The target is a HicB-like antitoxin of toxin-antitoxin system domain-containing protein from Chloroflexota, possibly a single domain of it.

Target sequence: MNMFTFTGILIREDQGYSSLCPELDIASVGKTPQEAKAMLLEAAALHLEGAIEDGLPYLRPVPVEADPRITEPDKVTEVFRFKVDVAVHAYA

Starting nanobody, numbered sequentially along the chain: QVQLVESGGGLVQAGGSLRLSCAASGFTFSSKNMGWYRQAPGKEREFVAAINLITGRTYYADSVKGRFTISRDNAKNTVYLQMNSLKPEDTAVYYCAVYRGGISRLPSAVDYWGQGTQVTVSS

All structures and binding effects here are computed rather than measured, and they may be mistaken.

The first mutant, Y59H, is predicted to diminish binding sharply. In the starting design, Y59 in the binder's CDR2 rests against A27 on a target strand. With the smaller, more polar histidine, the model cannot place the nanobody with confidence, so there are no new contacts to examine.

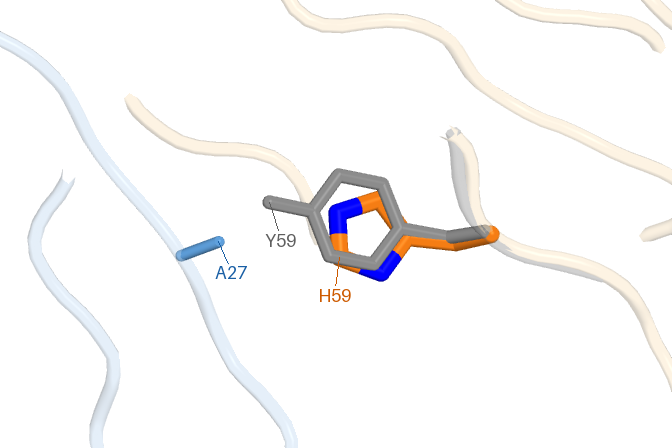
Y59H laid onto the earlier pose near target A27, with the old side chain in gray, the new one in orange and target residues in blue. The close-ups each come from a single predicted structure, whose polar contacts are dashed; only those that persist from model to model count as bonds in the text.

Y59V also underperforms in silico, by a wide margin. Valine is hydrophobic but short, and may not reach target A27 as tyrosine does. That is only a guess, because the docking is again uncertain. The starting design remains the running best.

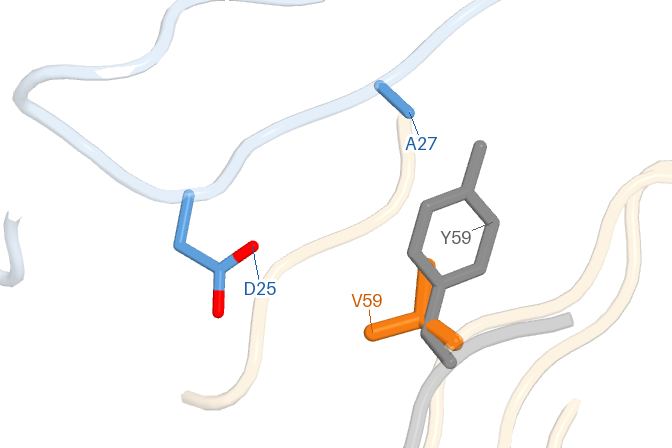
Y59V, shown with target D25 and A27.

N52L brings a predicted gain. The CDR2 asparagine lies against target V29, and leucine keeps that contact while extending to S28. Nearby, binder T55 picks up a hydrogen bond to target S18 and a contact with V29. A nonpolar side chain probably suits the exposed valine better than an amide does. This mutant becomes the running best.

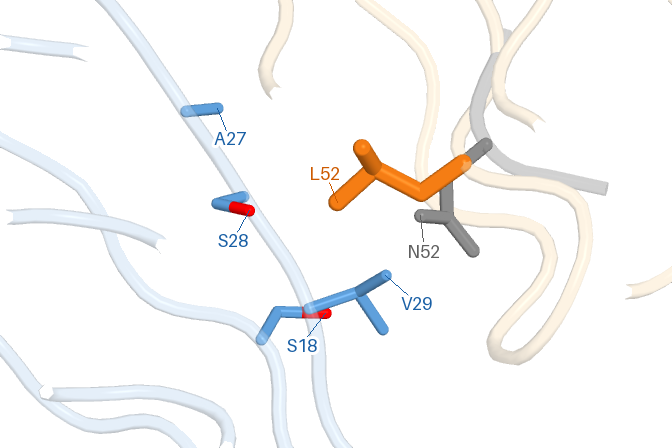
N52L beside target S18, A27, S28 and V29.

With L52S/I54H/R100M/G102Y, the predicted loss is large. Binder L52 and I54 both cover target V29, and both turn polar. In CDR3, R100 lies along target L46, while G102 grazes A27, S28 and A43, where a tyrosine might not fit. No reliable complex emerges, and the blame cannot be divided among the mutations.

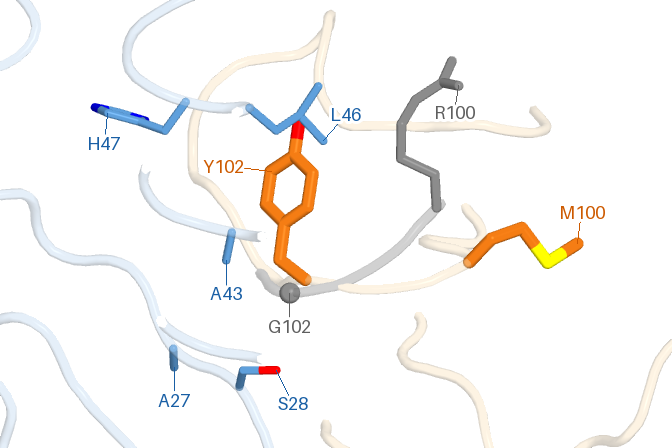
G102Y and R100M laid onto the earlier pose, with target A27, S28, A43, L46 and H47.

L106Q strongly underperforms the running best in silico. L106 in CDR3 sits against H47 and A51 on a target helix, and with glutamine the binding mode becomes uncertain. The two side chains are not far apart in size, which suggests that this spot needs leucine's nonpolar surface.

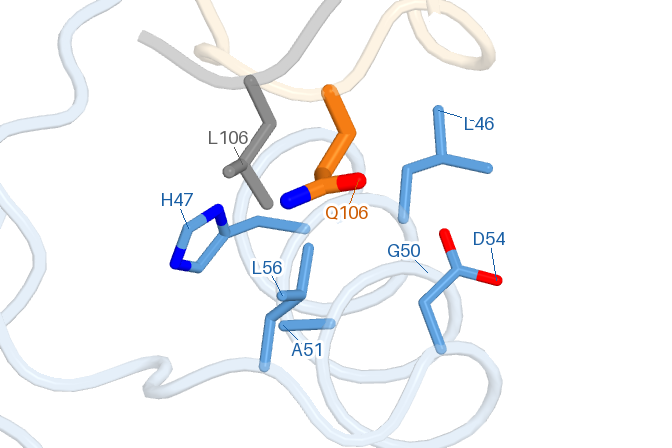
L106Q among target L46, H47, G50, A51, D54 and L56.

I54F is predicted to boost binding. Isoleucine at this CDR2 position reaches only target V29, whereas phenylalanine also spreads over Q15, G30 and K31. Binder L53 now meets V29 as well. A flat ring plausibly suits a surface formed by a glycine and the aliphatic parts of neighboring side chains. I54F joins N52L in the running best.

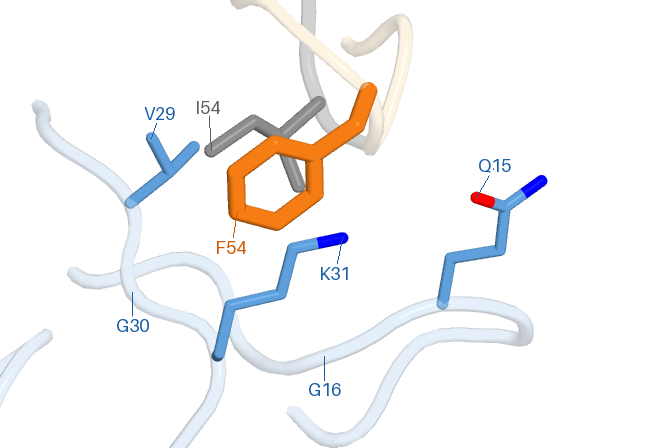
I54F with target Q15, G16, V29, G30 and K31.

L52G/L53F/F54V/Y59S gives a steep predicted loss. Binder L52, by now touching target A27, S28 and V29, loses its side chain, while F54 and Y59 shrink and L53 grows. The model finds no convincing placement. Stripping so much cover from the target's strands is a likely cause, though no mutation is isolated.

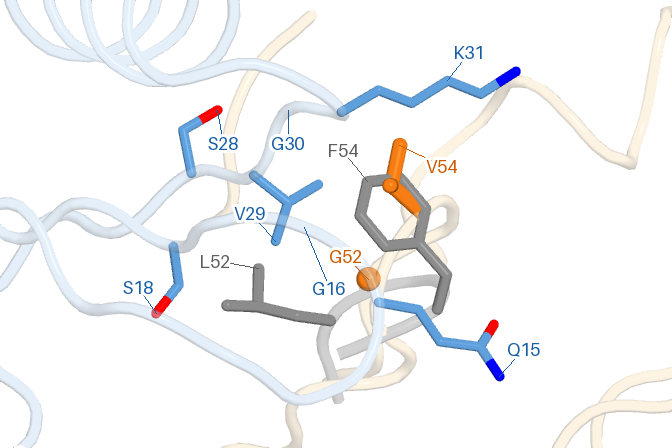
F54V and L52G near target Q15, S18, S28, V29, G30 and K31.

For F54I/T55S/R105F/S108I, the model predicts greatly diminished binding. The mutant gives up the ring at binder position 54, trims T55 beside target E13, S18 and V29, and removes the charge that lets R105 pair with target D25. It also enlarges S108, which only skims target G50. The resulting complex is too uncertain to show which change matters.

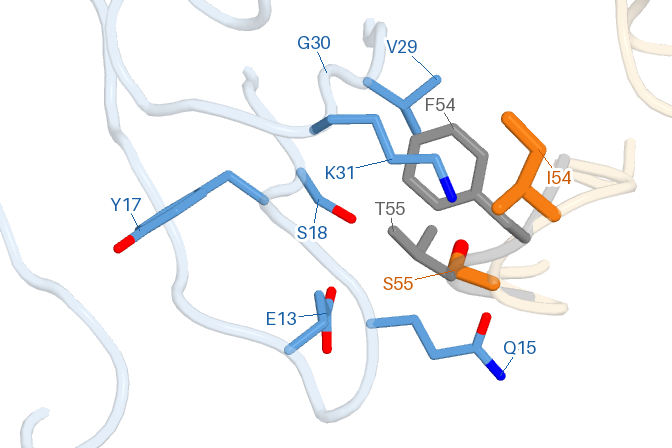
F54I and T55S laid onto the earlier pose, with target E13, Q15, S18, V29, G30 and K31.

L52M/T55S/I103V/R105F underperforms badly in silico. Binder M52 keeps leucine's contacts, and V103 keeps the backbone hydrogen bond to target A27, though it no longer nestles against that residue. S55 retains target E13 but loses V29 and the hydrogen bond to S18. F105 meets target H47 and R60 but cannot replace arginine's salt bridge to D25. Even conservative swaps can shed contacts, and several of these losses may add up.

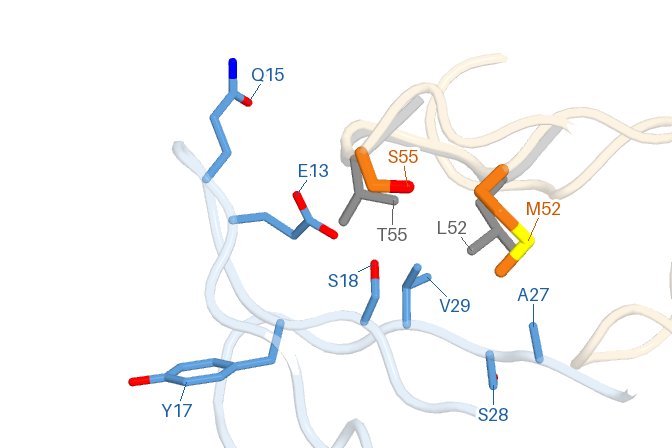
T55S and L52M with target E13, S18, A27, S28 and V29.

G101H leaves predicted binding about unchanged. The CDR3 glycine has no steady partner, while histidine reaches E42, A43 and L46 on the target helix. Meanwhile, binder L53 loses target V29 and F54 loses G30, so what is gained in one loop may be given back in another. The mutation is not kept.

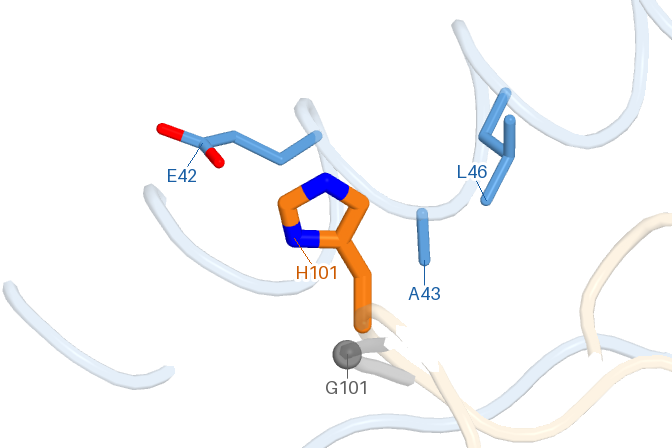
G101H facing target E42, A43 and L46.

L52F produces a large predicted loss. Phenylalanine touches the same target residues as leucine, A27, S28 and V29, but its neighbors suffer. Binder L53 comes away from V29, and F54 from both V29 and G30. The ring seems too bulky here, perhaps propping the rest of CDR2 off the surface.

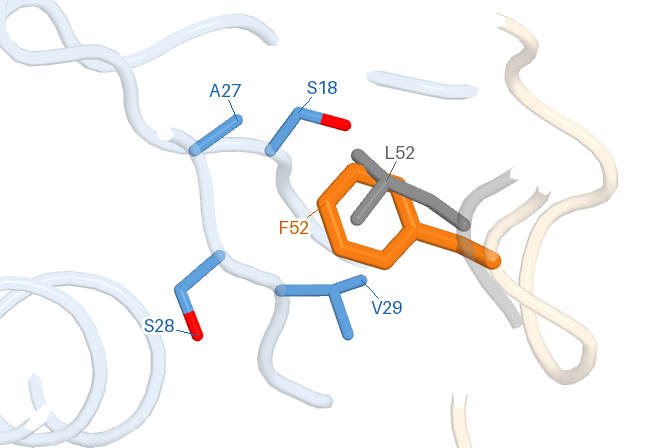
L52F beside target S18, A27, S28 and V29.

N33A/L53S/G101H/S108H outperforms the running best in silico and replaces it. Where binder S108 only brushed target G50, histidine lies against G50 and D54, hydrogen bonding to the backbone of the former and also to the aspartate. Binder H101 contacts target M39, E42, A43 and L46 and makes a backbone hydrogen bond to S28. A33 in CDR1 drops a faint contact with target V29, S53 only grazes that valine, and T55 settles against target S18.

The histidines are appealing explanations, since their rings offer both packing surface and hydrogen bonds. However, G101H alone was neutral and the other mutations are not tested singly, so the credit belongs to the set, which is carried forward whole.

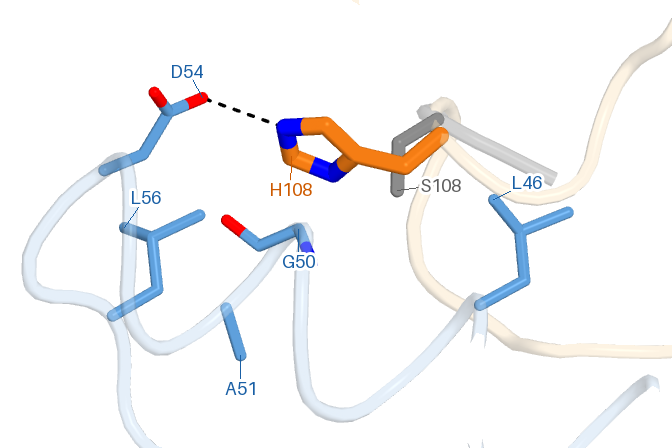
S108H with target L46, G50, A51, D54 and L56.

Y59N makes no appreciable difference in silico. The binder trades tyrosine's contact with target A27 for a hydrogen bond from asparagine to D25, apparently an even exchange. An aromatic ring is therefore not essential here, despite the results for histidine and valine, although those were made in the starting design. Y59 stays.

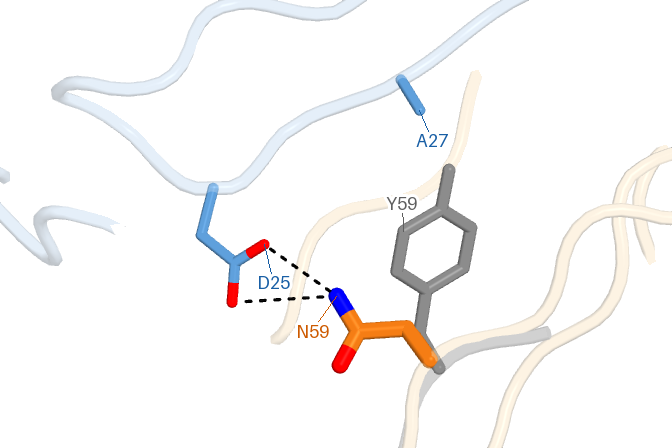
Y59N near target D25 and A27.

Predicted binding also holds level with R100K. Lysine lies along target L46 just as arginine does. Both have a long aliphatic stem and a positive tip, so the guanidinium group itself seems dispensable. The running best keeps R100.

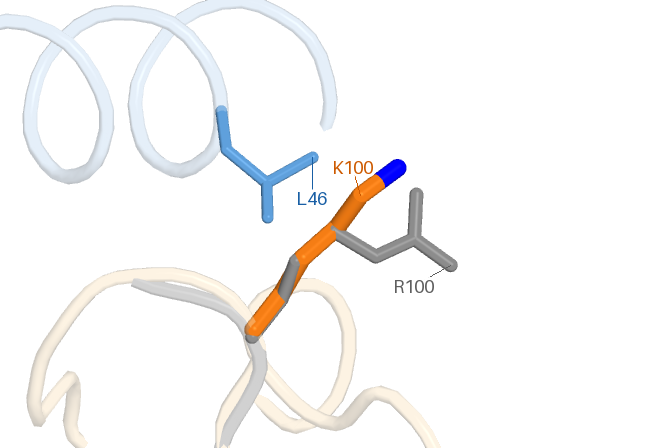
R100K alongside target L46.

F54D is predicted to diminish binding. The binder's new aspartate forms a salt bridge with target K31, but the ring's contacts with Q15, V29 and G30 disappear. An exposed ion pair competes with water and appears to be worth less than broad packing here, in keeping with the gain from I54F.

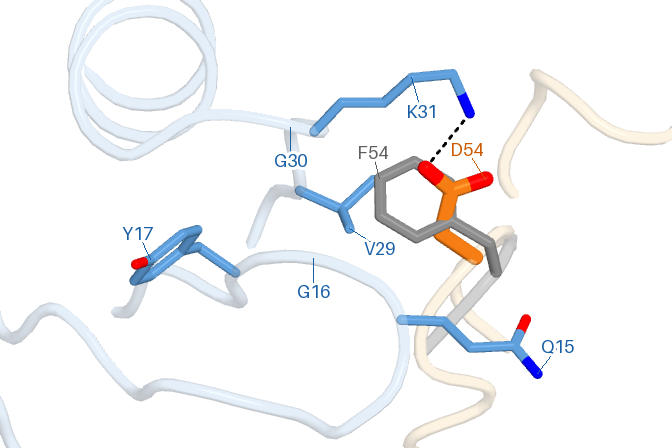
F54D with target Q15, G16, Y17, V29, G30 and K31.

A large predicted loss follows S104R. The small CDR3 serine hydrogen bonds to target H47, whereas arginine gives up that bond and lodges against I26, A43, L46 and H47. Binder R100 then loses target L46, and H108 loses its hydrogen bond to the G50 backbone. A long, charged side chain in this largely nonpolar niche probably displaces the loop, despite touching more of the target.

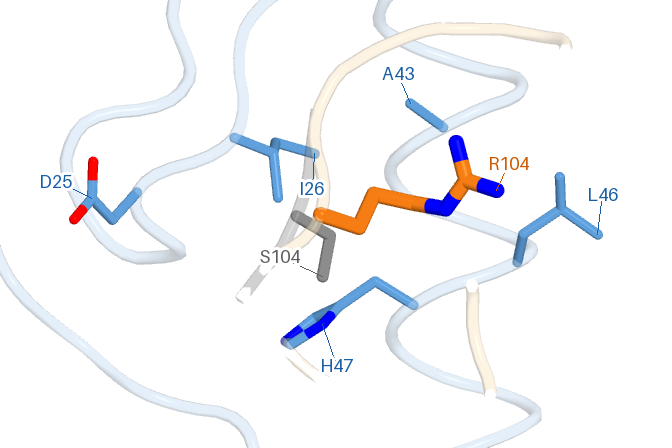
S104R among target D25, I26, A43, L46 and H47.

R57F falls far short of the running best in silico. R57 in CDR2 leans on target I11 and forms salt bridges with E13 and E72, although the like-charged K75 is close. Phenylalanine could suit the isoleucine but offers the glutamates no charge, and the model no longer settles on a binding mode. The salt bridges likely outweigh any repulsion from K75.

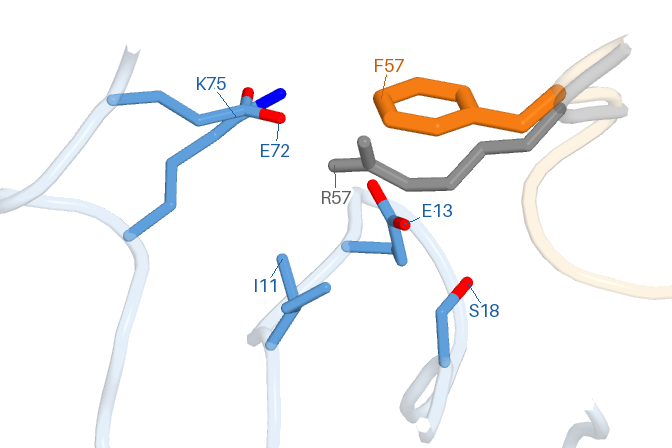
R57F laid onto the earlier pose, with target I11, E13, S18, E72 and K75.

L52F/F54K/R100N/H101M is predicted to weaken binding severely. It repeats L52F, already costly alone, and puts a positive charge at binder position 54, next to target K31. It also shortens R100 beside target L46 and replaces H101, which spans the helix and S28. Without a trustworthy structure, the separate effects remain unknown.

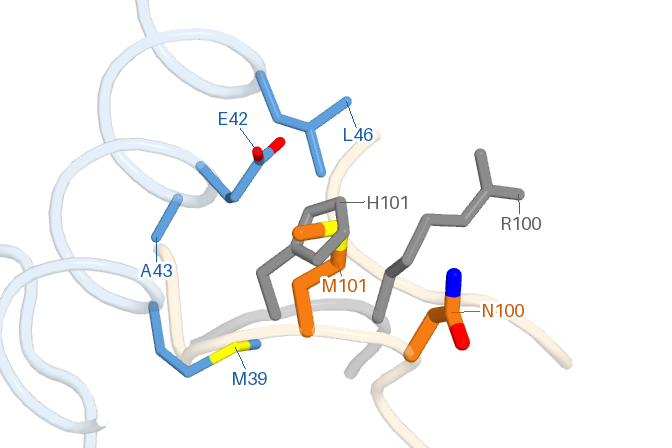
H101M and R100N near target M39, E42, A43 and L46.

S53I/R57K/I103L/H108T results in a heavy predicted loss. Binder K57 preserves the salt bridges to target E13 and E72 but loses I11, and T108 keeps target G50 while losing D54 and histidine's hydrogen bonds. I53 finds no steady partner, L103 retains the backbone bond to target A27, and T55 parts from target S18. Preserving the charge at position 57 is not enough to sustain this combination, though no single mutation can be blamed.

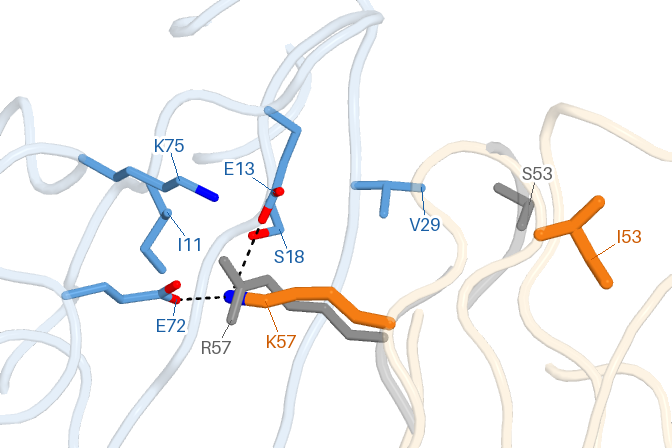
R57K and S53I with target I11, E13, S18, V29, E72 and K75.

The best design overall is N33A/N52L/L53S/I54F/G101H/S108H, which far outperforms the starting nanobody in silico and has a confidently modelled interface.

Final sequence: QVQLVESGGGLVQAGGSLRLSCAASGFTFSSKAMGWYRQAPGKEREFVAAILSFTGRTYYADSVKGRFTISRDNAKNTVYLQMNSLKPEDTAVYYCAVYRHGISRLPHAVDYWGQGTQVTVSS

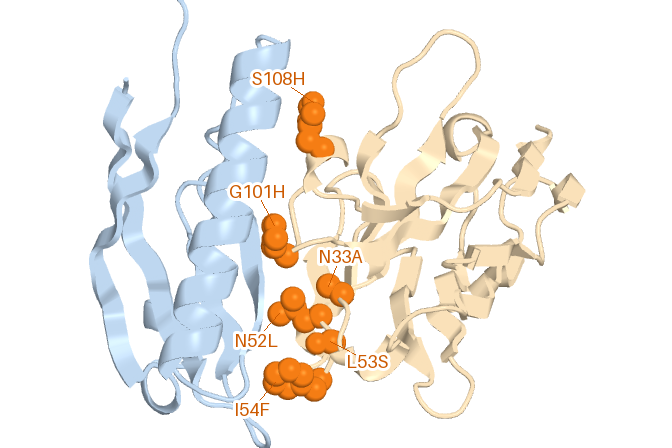
The whole final complex, with the target in pale blue, the binder in pale orange and side chains that differ from the start as orange spheres.

The predictions favor a binder that covers the target's strand around A27 to G30 with CDR2 and follows the helix from M39 to D54 with CDR3. On the strand, they favor a medium-sized nonpolar leucine at binder position 52 and a broad aromatic ring at 54. Binder T55 supplies a hydrogen bond to target S18, and R57 brings a positive charge to E13 and E72 while also touching I11. Position 59 accepts tyrosine or, in the improved design, asparagine.

On the helix, the predictions favor a small hydrogen-bonding serine at binder position 104 and a nonpolar leucine at 106, both facing target H47. Arginine and lysine serve equally at 100. Histidines at 101 and 108 extend the interface, though their benefit appears only as part of a set. The best design also retains the backbone bond from binder I103 to target A27 and the salt bridges from binder R105 to target D25 and from framework D62 to target R60, none of them tested in isolation.

The changes to avoid, by these predictions, are excess bulk at binder positions 52 and 104, a polar residue at 106, loss of the charge at 57, and trading the ring at 54 for a salt bridge. New contacts tend to be favored only when neighboring residues keep their hold on the target.